Mutating a minibinder against a Rhodopirellula protein disulfide-isomerase

The binder covered a largely hydrophobic surface of Rhodopirellula protein disulfide-isomerase, formed by helices, strands and loops and bordered by charged side chains. The 65-residue minibinder met it mainly with a helix, helped by a strand and loops. All structures and changes in binding here were computed, not measured.

Target sequence: MAAMTVFIGLVSSTASAEMPIIGKVVSSLSASKVARPSATELVSADTPMWHDDFDSGWAAARRSGRPMLIFITSEDCRFCDAMKQNTFCDASIRSRLANGFVPIILRPDTNPNILARIPVTTYPTTLLAVPRGKVIAHRVGYQPPDRLHELLGLAPSSPN

Starting binder: MKELRPIYEFDDGDEIYLKKDSKGRYHFFYYSNGELTPIPFPDDDEFSEDDVPFVVLIVMIKKQQ

This is the structural model for those sequences.
């Protein structure tokens, strides 16, 4: 997943191994080494913080009460790449994820053990799950922005 | 059920338990409606405590059905 990593690679490649879509956990160096120079604080509110493993995303979801959006990918997956580039770069999707969800991406290079054992064999697969419950809906294959909005709309109302 | 350790409880009251066998290997069990069943996986059932999050995800997927 290239586009997301590019935004972070400036930090002397310190966290560049992660492929979060414009993450914030590397915000310990946020904006430092920022893309030459200035792109620093522009779109902070509309930038979702992608987790690259289930454990960290699940913990964040339990703390916030927000549902998880889990994007499951494989090696050499053209439709995964298309969804990353089109759907997850769509401004309305990004804003909705940043403000109501905990997005998680599971890739074979960072999550080999979990991907070998979960009962998902078609890629991409996108899951909507609640942190103290279950997967409540899923989609198989490429989902353009309007289809992903439909999936996100199945999430329960914001917790009080 | 000796030495079963509860490790997670879902909102509906279902639970996940962990058991370490005499050879030091970890096994996960699903508790629902008074019944405790092993969580299915290949016959290589060697897990560690680091696998707890993915076991939870597997159960979340299976509970969808």
């Amino acid at each position: 997943m290239a586009a997301m990593t590019v935004f972070i690679g400036l930090v002397s490649s310190t966290a560049s191994a992660e492929m979060p879509i414009i993450g914030k956990v590397v915000s310990s160096l946020s904006a430092s080494k920022v893309a030459r120079p200035s792109a620093t604080e522009l779109v902070s509110a509309d930038t979702p913080m992608w987790h690259d493993d289930f454990d960290s995303g699940w913990a964040a979801a339990r703390r916030s009460g927000r549902p998880m959006l889990i994007f499951i990918t494989s090696e050499d997956c053209r439709f995964c790449d298309a969804m990353k580039q089109n759907t997850f770069c769509d401004a309305s999707i990004r804003s909705r994820l940043a403000n109501g969800f905990v997005p998680i991406i599971l890739r074979p290079d960072t999550n080999p053990n979990i991907l070998a054992r979960i009962p998902v064999t078609t890629y991409p697969t996108t899951l909507l799950a609640v942190p103290r419950g279950k997967v409540i809906a899923h989609r198989v294959g490429y989902q353009p922005p309007d289809r992903l909005h439909e999936l996100l709309g199945l999430a329960p109302s914001s917790p009080n | 059920m000796k030495e079963l350790r509860p490790i997670y409880e879902f909102d509906d009251g279902d639970e996940i338990y962990l058991k370490k066998d005499s050879k030091g290997r970890y096994h996960f069990f699903y508790y629902s409606n008074g019944e405790l069943t092993p969580i299915p996986f290949p016959d290589d059932d060697e897990f560690s405590e680091d696998d707890v999050p993915f076991v939870v995800l597997i159960v979340m997927i299976k509970k969808q059905q």

Each variant was made from, and compared with, the best design up to that point, which I call the working design.

Think of Leu57Tyr as a large predicted downgrade to binding. The binder's helical Leu57 had nestled against target Phe54 and Ile114, and with tyrosine no reliable complex emerged. A bulky ring with a hydroxyl probably fitted this greasy spot poorly.

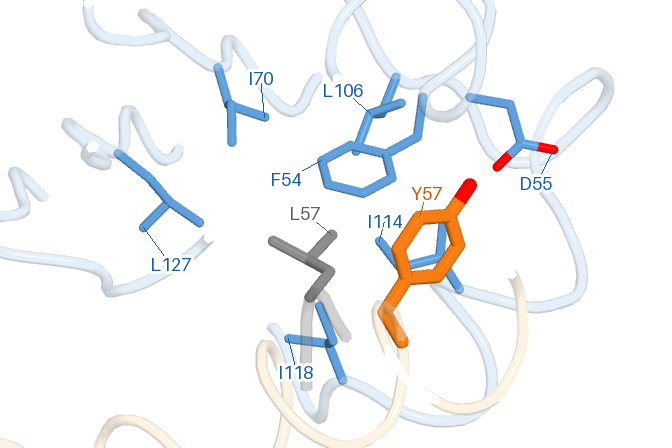
Leu57Tyr near target Phe54 and Ile114, with the old side chain gray, the new one orange and target residues blue. These views use one predicted model apiece and draw its polar contacts as dashes; some don't hold up in repeat predictions, and the text doesn't count them.

With Lys63Arg, the binder was expected to bind less strongly. Lys63, late in the helix, had lain against target Lys134, while the arginine variant had no dependable placement. A larger cationic group may have been awkward beside that lysine.

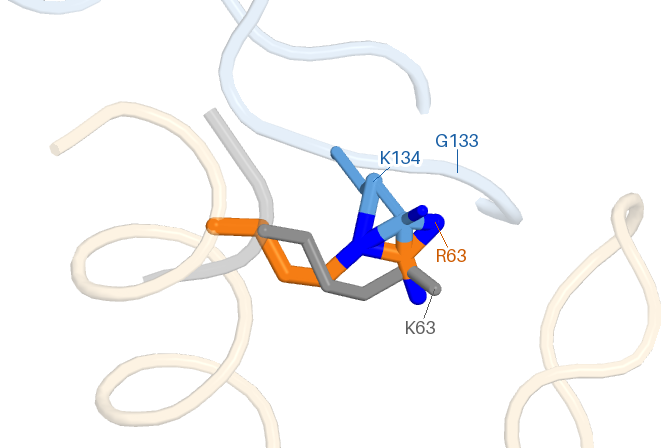
Lys63Arg beside target Gly133 and Lys134.

The Asp43Lys/Pro53Glu/Val56Lys variant, as modelled, was a much weaker binder, and its position was uncertain. The binder's loop residue Asp43 had made no lasting contact, but its helical Pro53 and Val56 both touched target Trp58, and Pro53 also met Asp55. Charges around the tryptophan were a plausible cause, though no single mutation could be blamed.

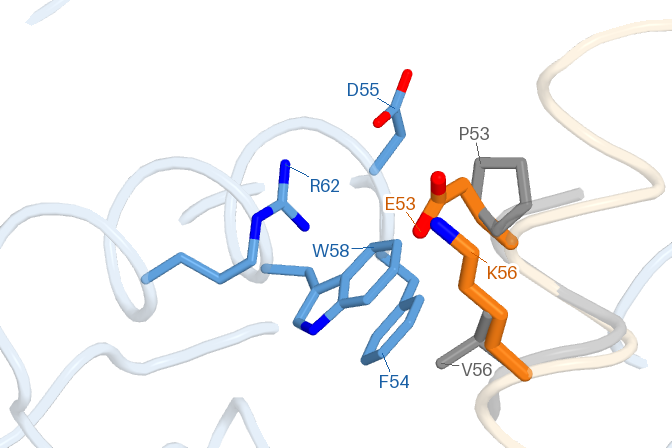
Pro53Glu and Val56Lys, overlaid on the earlier pose, near target Asp55 and Trp58.

Phe47Val/Pro53Glu/Ile58Ala looked like a worse binder than the working design in the prediction. Besides replacing the proline, it shrank the binder's loop residue Phe47 and helical Ile58, both of which had leaned on target Arg117. No trustworthy arrangement remained to separate their effects.

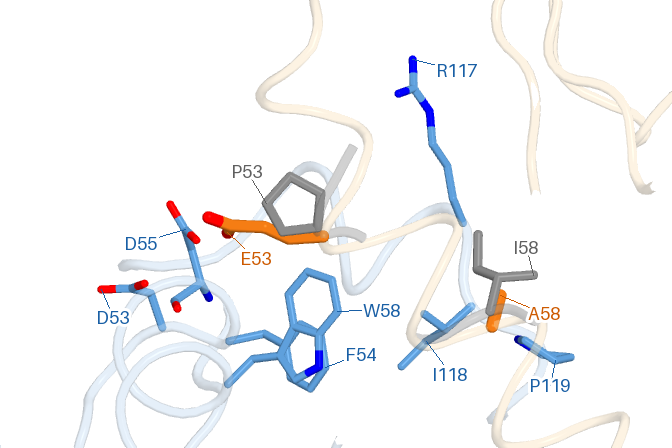
Pro53Glu and Ile58Ala, overlaid on the earlier pose, near target Asp55, Trp58, Arg117 and Ile118.

Asp11Gln came out as a computed downgrade and left the docking unclear. The binder's loop residue Asp11 had rested against target Arg132 and shared a backbone hydrogen bond with it. Glutamine could make that bond too, so the lost negative charge was the likelier problem.

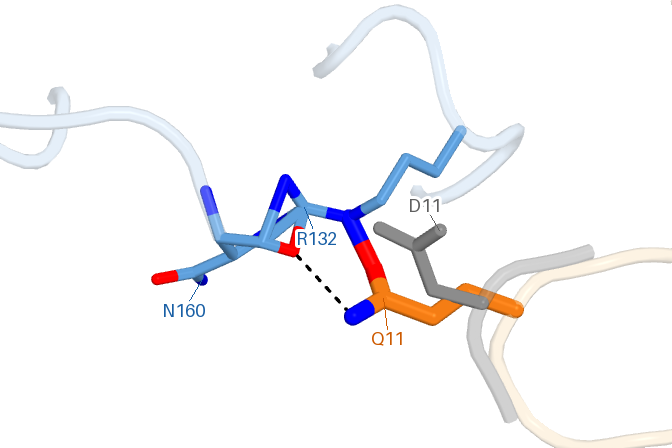
Asp11Gln near target Arg132.

Given Ile58Ala alone, the binder was predicted to hold the target less strongly, with no settled binding mode. The binder's isoleucine had covered target Arg117 and Ile118, and a methyl group presumably could not replace that nonpolar surface.

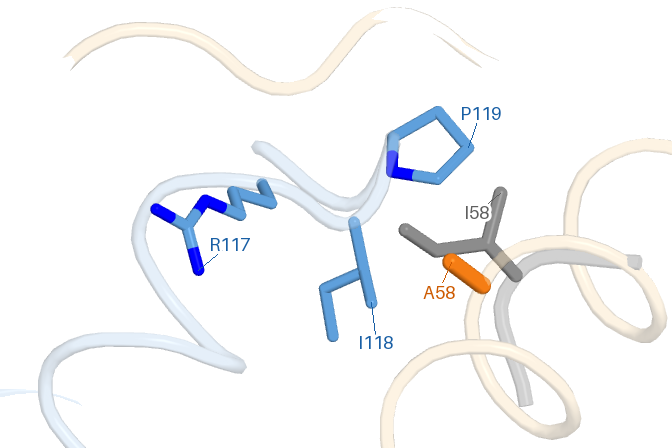
Ile58Ala near target Arg117, Ile118 and Pro119.

The modelled Val56Ala variant seemed about the same as a binder and was not kept. Alanine still reached target Trp58, suggesting that valine's branches added little. Elsewhere, binder Asp11 gained a salt bridge to target Arg132, while binder Ile61 lost touch with target Val135.

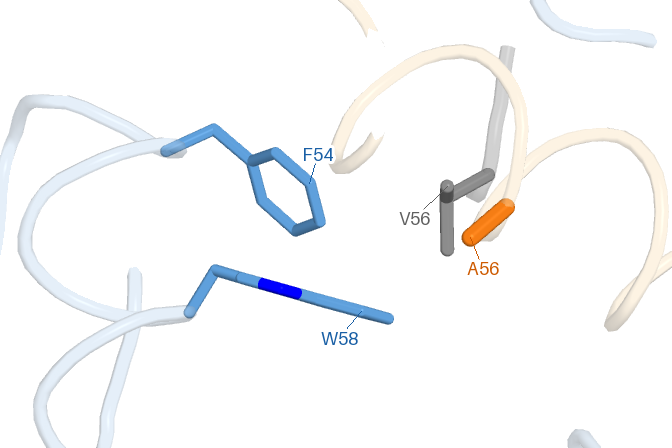
Val56Ala near target Phe54 and Trp58.

Phe10Tyr looked like a poorer predicted binder than the working design, and could not be placed with confidence. Phe10, on the binder's first strand, had sat against target Gly133. Rings can lie very close to glycine, perhaps leaving no comfortable place for a hydroxyl.

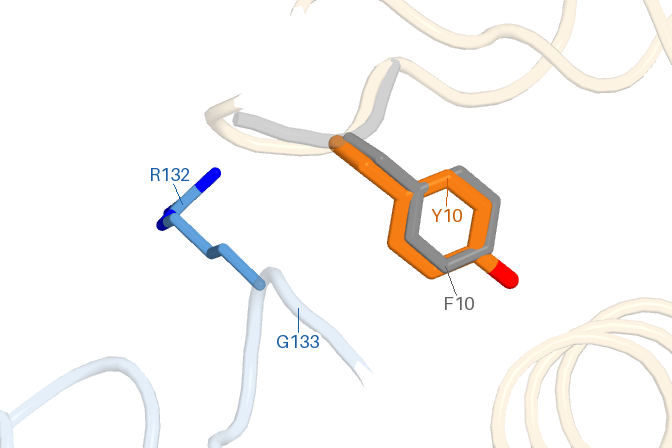
Phe10Tyr beside target Arg132 and Gly133.

Count Ile58Glu as a predicted downgrade. Glutamate might in principle have paired with target Arg117, but no convincing complex formed. As with alanine, the likely cost was losing the binder's hydrophobic contact with that arginine and target Ile118.

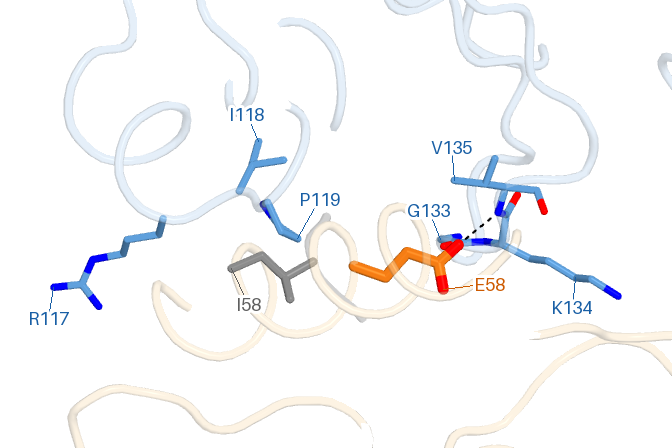
Ile58Glu with target Arg117, Ile118, Pro119 and Val135.

Carrying Asp51Gln/Pro53Asp/Gln64Met, the binder was expected to bind more weakly, and its orientation was unresolved. The mutations removed the charge that paired helical Asp51 with target Arg117, put an acid near target Asp55, and replaced the binder's Gln64, which had touched target Val135 and hydrogen bonded to His138. Any of these could have mattered.

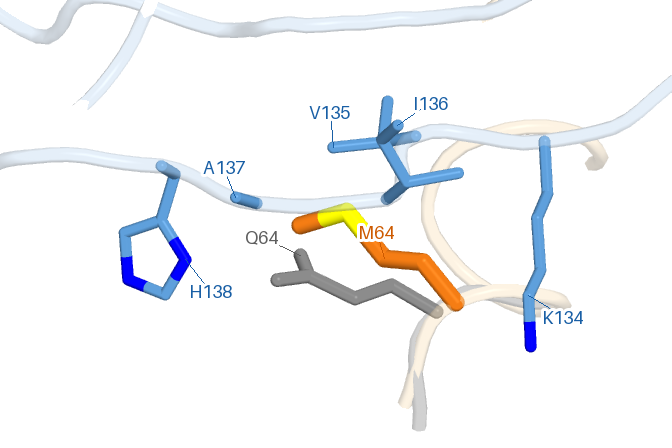
Gln64Met, overlaid on the earlier pose, near target Val135 and His138.

In the model, Tyr8Arg/Phe10Gly/Phe54Leu was a weaker binder with no well-defined fit. The binder gave up aromatic rings at strand position 8 against target Trp58, at 10 against Gly133, and at helix position 54 against Ile114 and Arg117. Their separate contributions could not be read out.

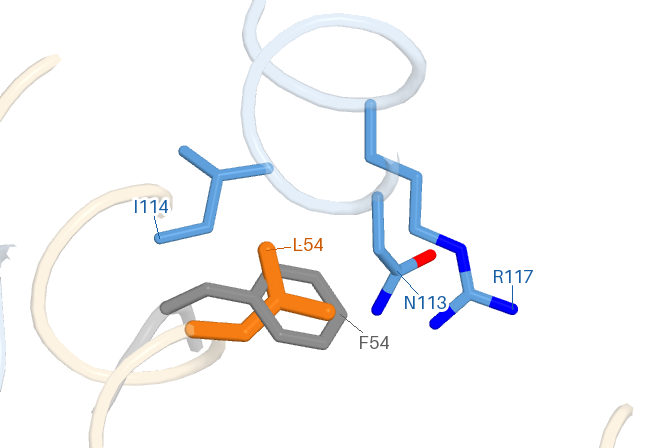
Binder Phe54Leu near target Ile114 and Arg117.

Phe47Leu looked like a better binder in the prediction and became the working design. The binder's phenylalanine had pressed against target Arg117, whereas leucine only grazed it. The ring was evidently dispensable, but the contacts did not explain the gain.

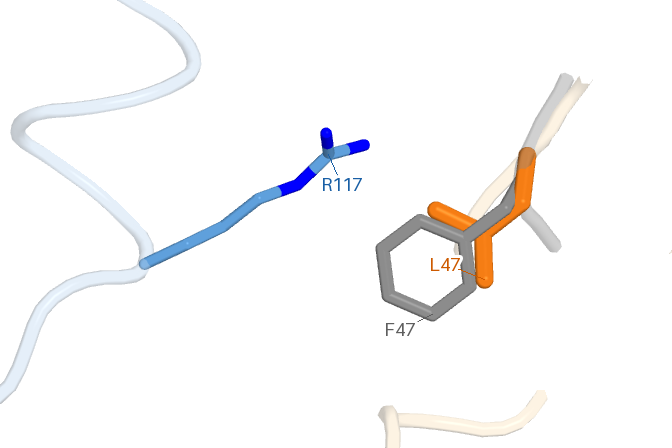
Phe47Leu near target Arg117.

Think of Pro53Glu on its own as a severe predicted downgrade, with no credible docking. Proline suits the start of a helix, and here it had offered a compact nonpolar face to target Asp55 and Trp58. Glutamate probably spoiled that fit and repelled the aspartate, consistent with every earlier variant carrying an acid here.

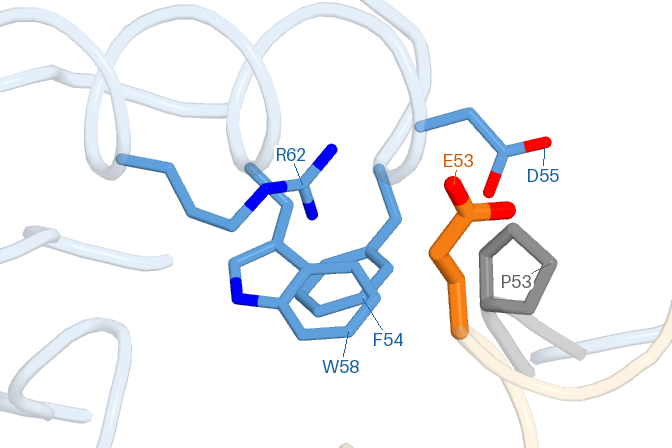
Pro53Glu near target Asp55 and Trp58.

With Tyr8Phe/Asp43Lys/Phe54Ala, the binder was predicted to bind far more strongly, and all three were carried forward. Binder position 8 lost a hydrogen bond to the backbone of target Pro131, but kept Trp58 and added Arg132, which binder Phe10 now touched too. Binder Ala54 still met target Ile114, Lys43 had no lasting contact, and Asp45 lost a salt bridge to target Arg117. Closer aromatic contact with the target's loop may have helped, but no mutation was isolated.

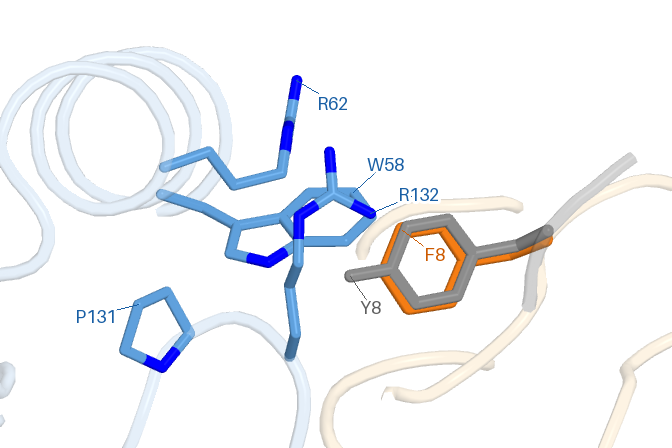
Tyr8Phe among target Trp58, Pro131 and Arg132.

The Asp45Glu variant, modelled with the target, was a far weaker binder. The longer loop side chain gained a salt bridge to target Arg117, and binder Asp11 gained one to Arg132. However, binder Phe10 lost target Arg132, Ile58 lost Ile118, and Met60 traded Trp58 for Gly133 and Val135. The new ion pairs apparently did not repay the disturbed packing.

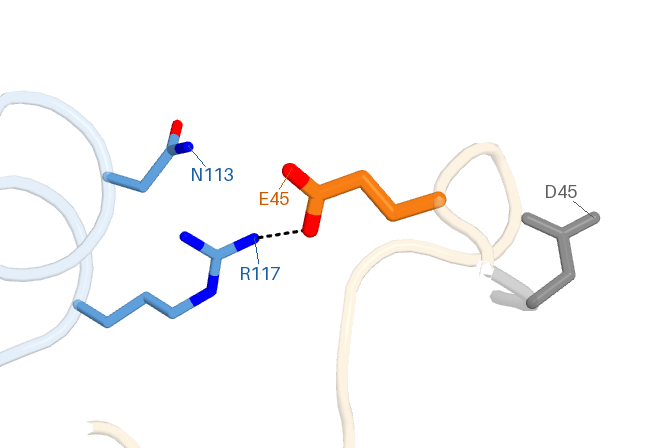
Asp45Glu near target Asn113 and Arg117, with the old binder overlaid on the new pose.

Leu57Pro looked much worse than the working design in the prediction and found no reliable placement. Binder Leu57 had been touching target Phe54, Ile114 and Ile118. Proline probably left that space underfilled and, lacking a backbone NH, disrupted the middle of the helix.

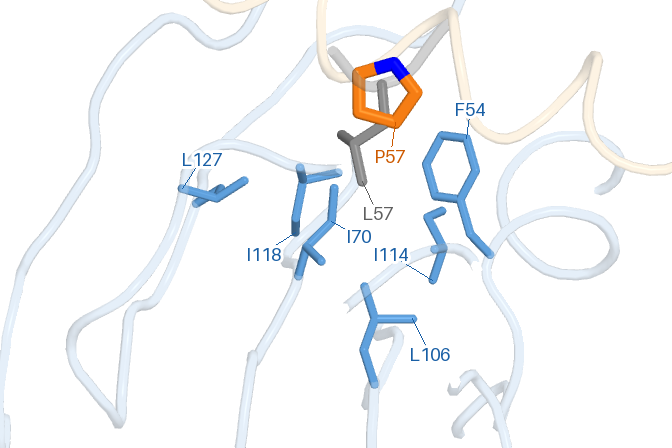
Leu57Pro facing target Phe54, Ile114 and Ile118.

Lys63Asn was a predicted upgrade and was kept. Asparagine still touched target Lys134, which now also contacted binder Phe10 and formed a salt bridge with binder Asp12. Binder Glu9 gained a backbone hydrogen bond to target Arg132, while Met60 lost target Pro131. Given the arginine result, a shorter, neutral neighbor plausibly suited Lys134 better than another positive charge.

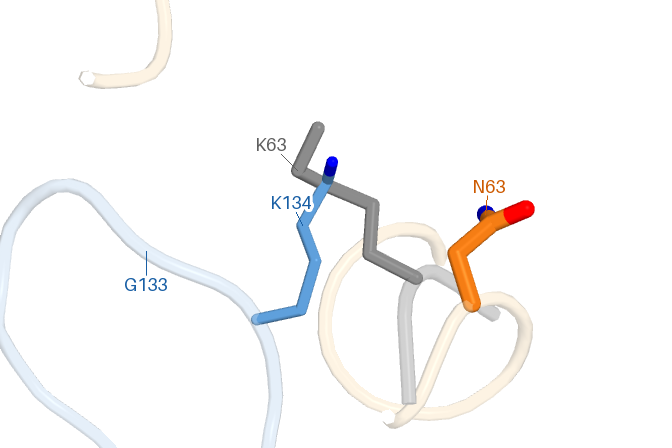
Lys63Asn beside target Gly133 and Lys134.

That made Tyr8Phe/Asp43Lys/Phe47Leu/Phe54Ala/Lys63Asn the best design overall, predicted to bind far better than the start, with a confidently modelled interface.

Final binder: MKELRPIFEFDDGDEIYLKKDSKGRYHFFYYSNGELTPIPFPKDDELSEDDVPAVVLIVMIKNQQ

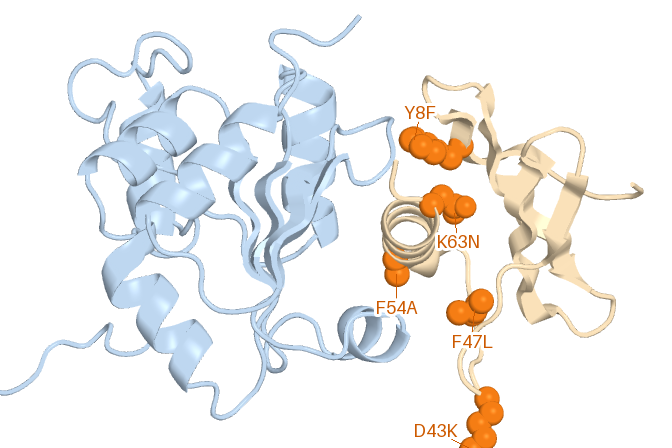
The final complex, with the target pale blue, the binder pale orange and the mutated side chains as orange spheres.

For this target, the predictions favored a nonpolar helix face: binder Pro53 against target Asp55 and Trp58, Leu57 against Phe54, Ile114 and Ile118, and Ile58 against Arg117 and Ile118. Binder Met60 and Ile61 extended that face, though neither was mutated, and alanine was tolerated at binder positions 54 and 56. Along the target's loop from Arg132 to Lys134, they favored phenylalanines at binder positions 8 and 10, an acid at 11 and a small neutral residue at 63. In the final model, binder Asp12 and Asp14 also paired with target Lys134, and Asp45 and Asp51 with Arg117. The predictions argued against acids at binder positions 53 and 58, alanine at 58, tyrosine at 10 or 57, proline at 57, arginine at 63, and gaining a salt bridge at the expense of hydrophobic contact.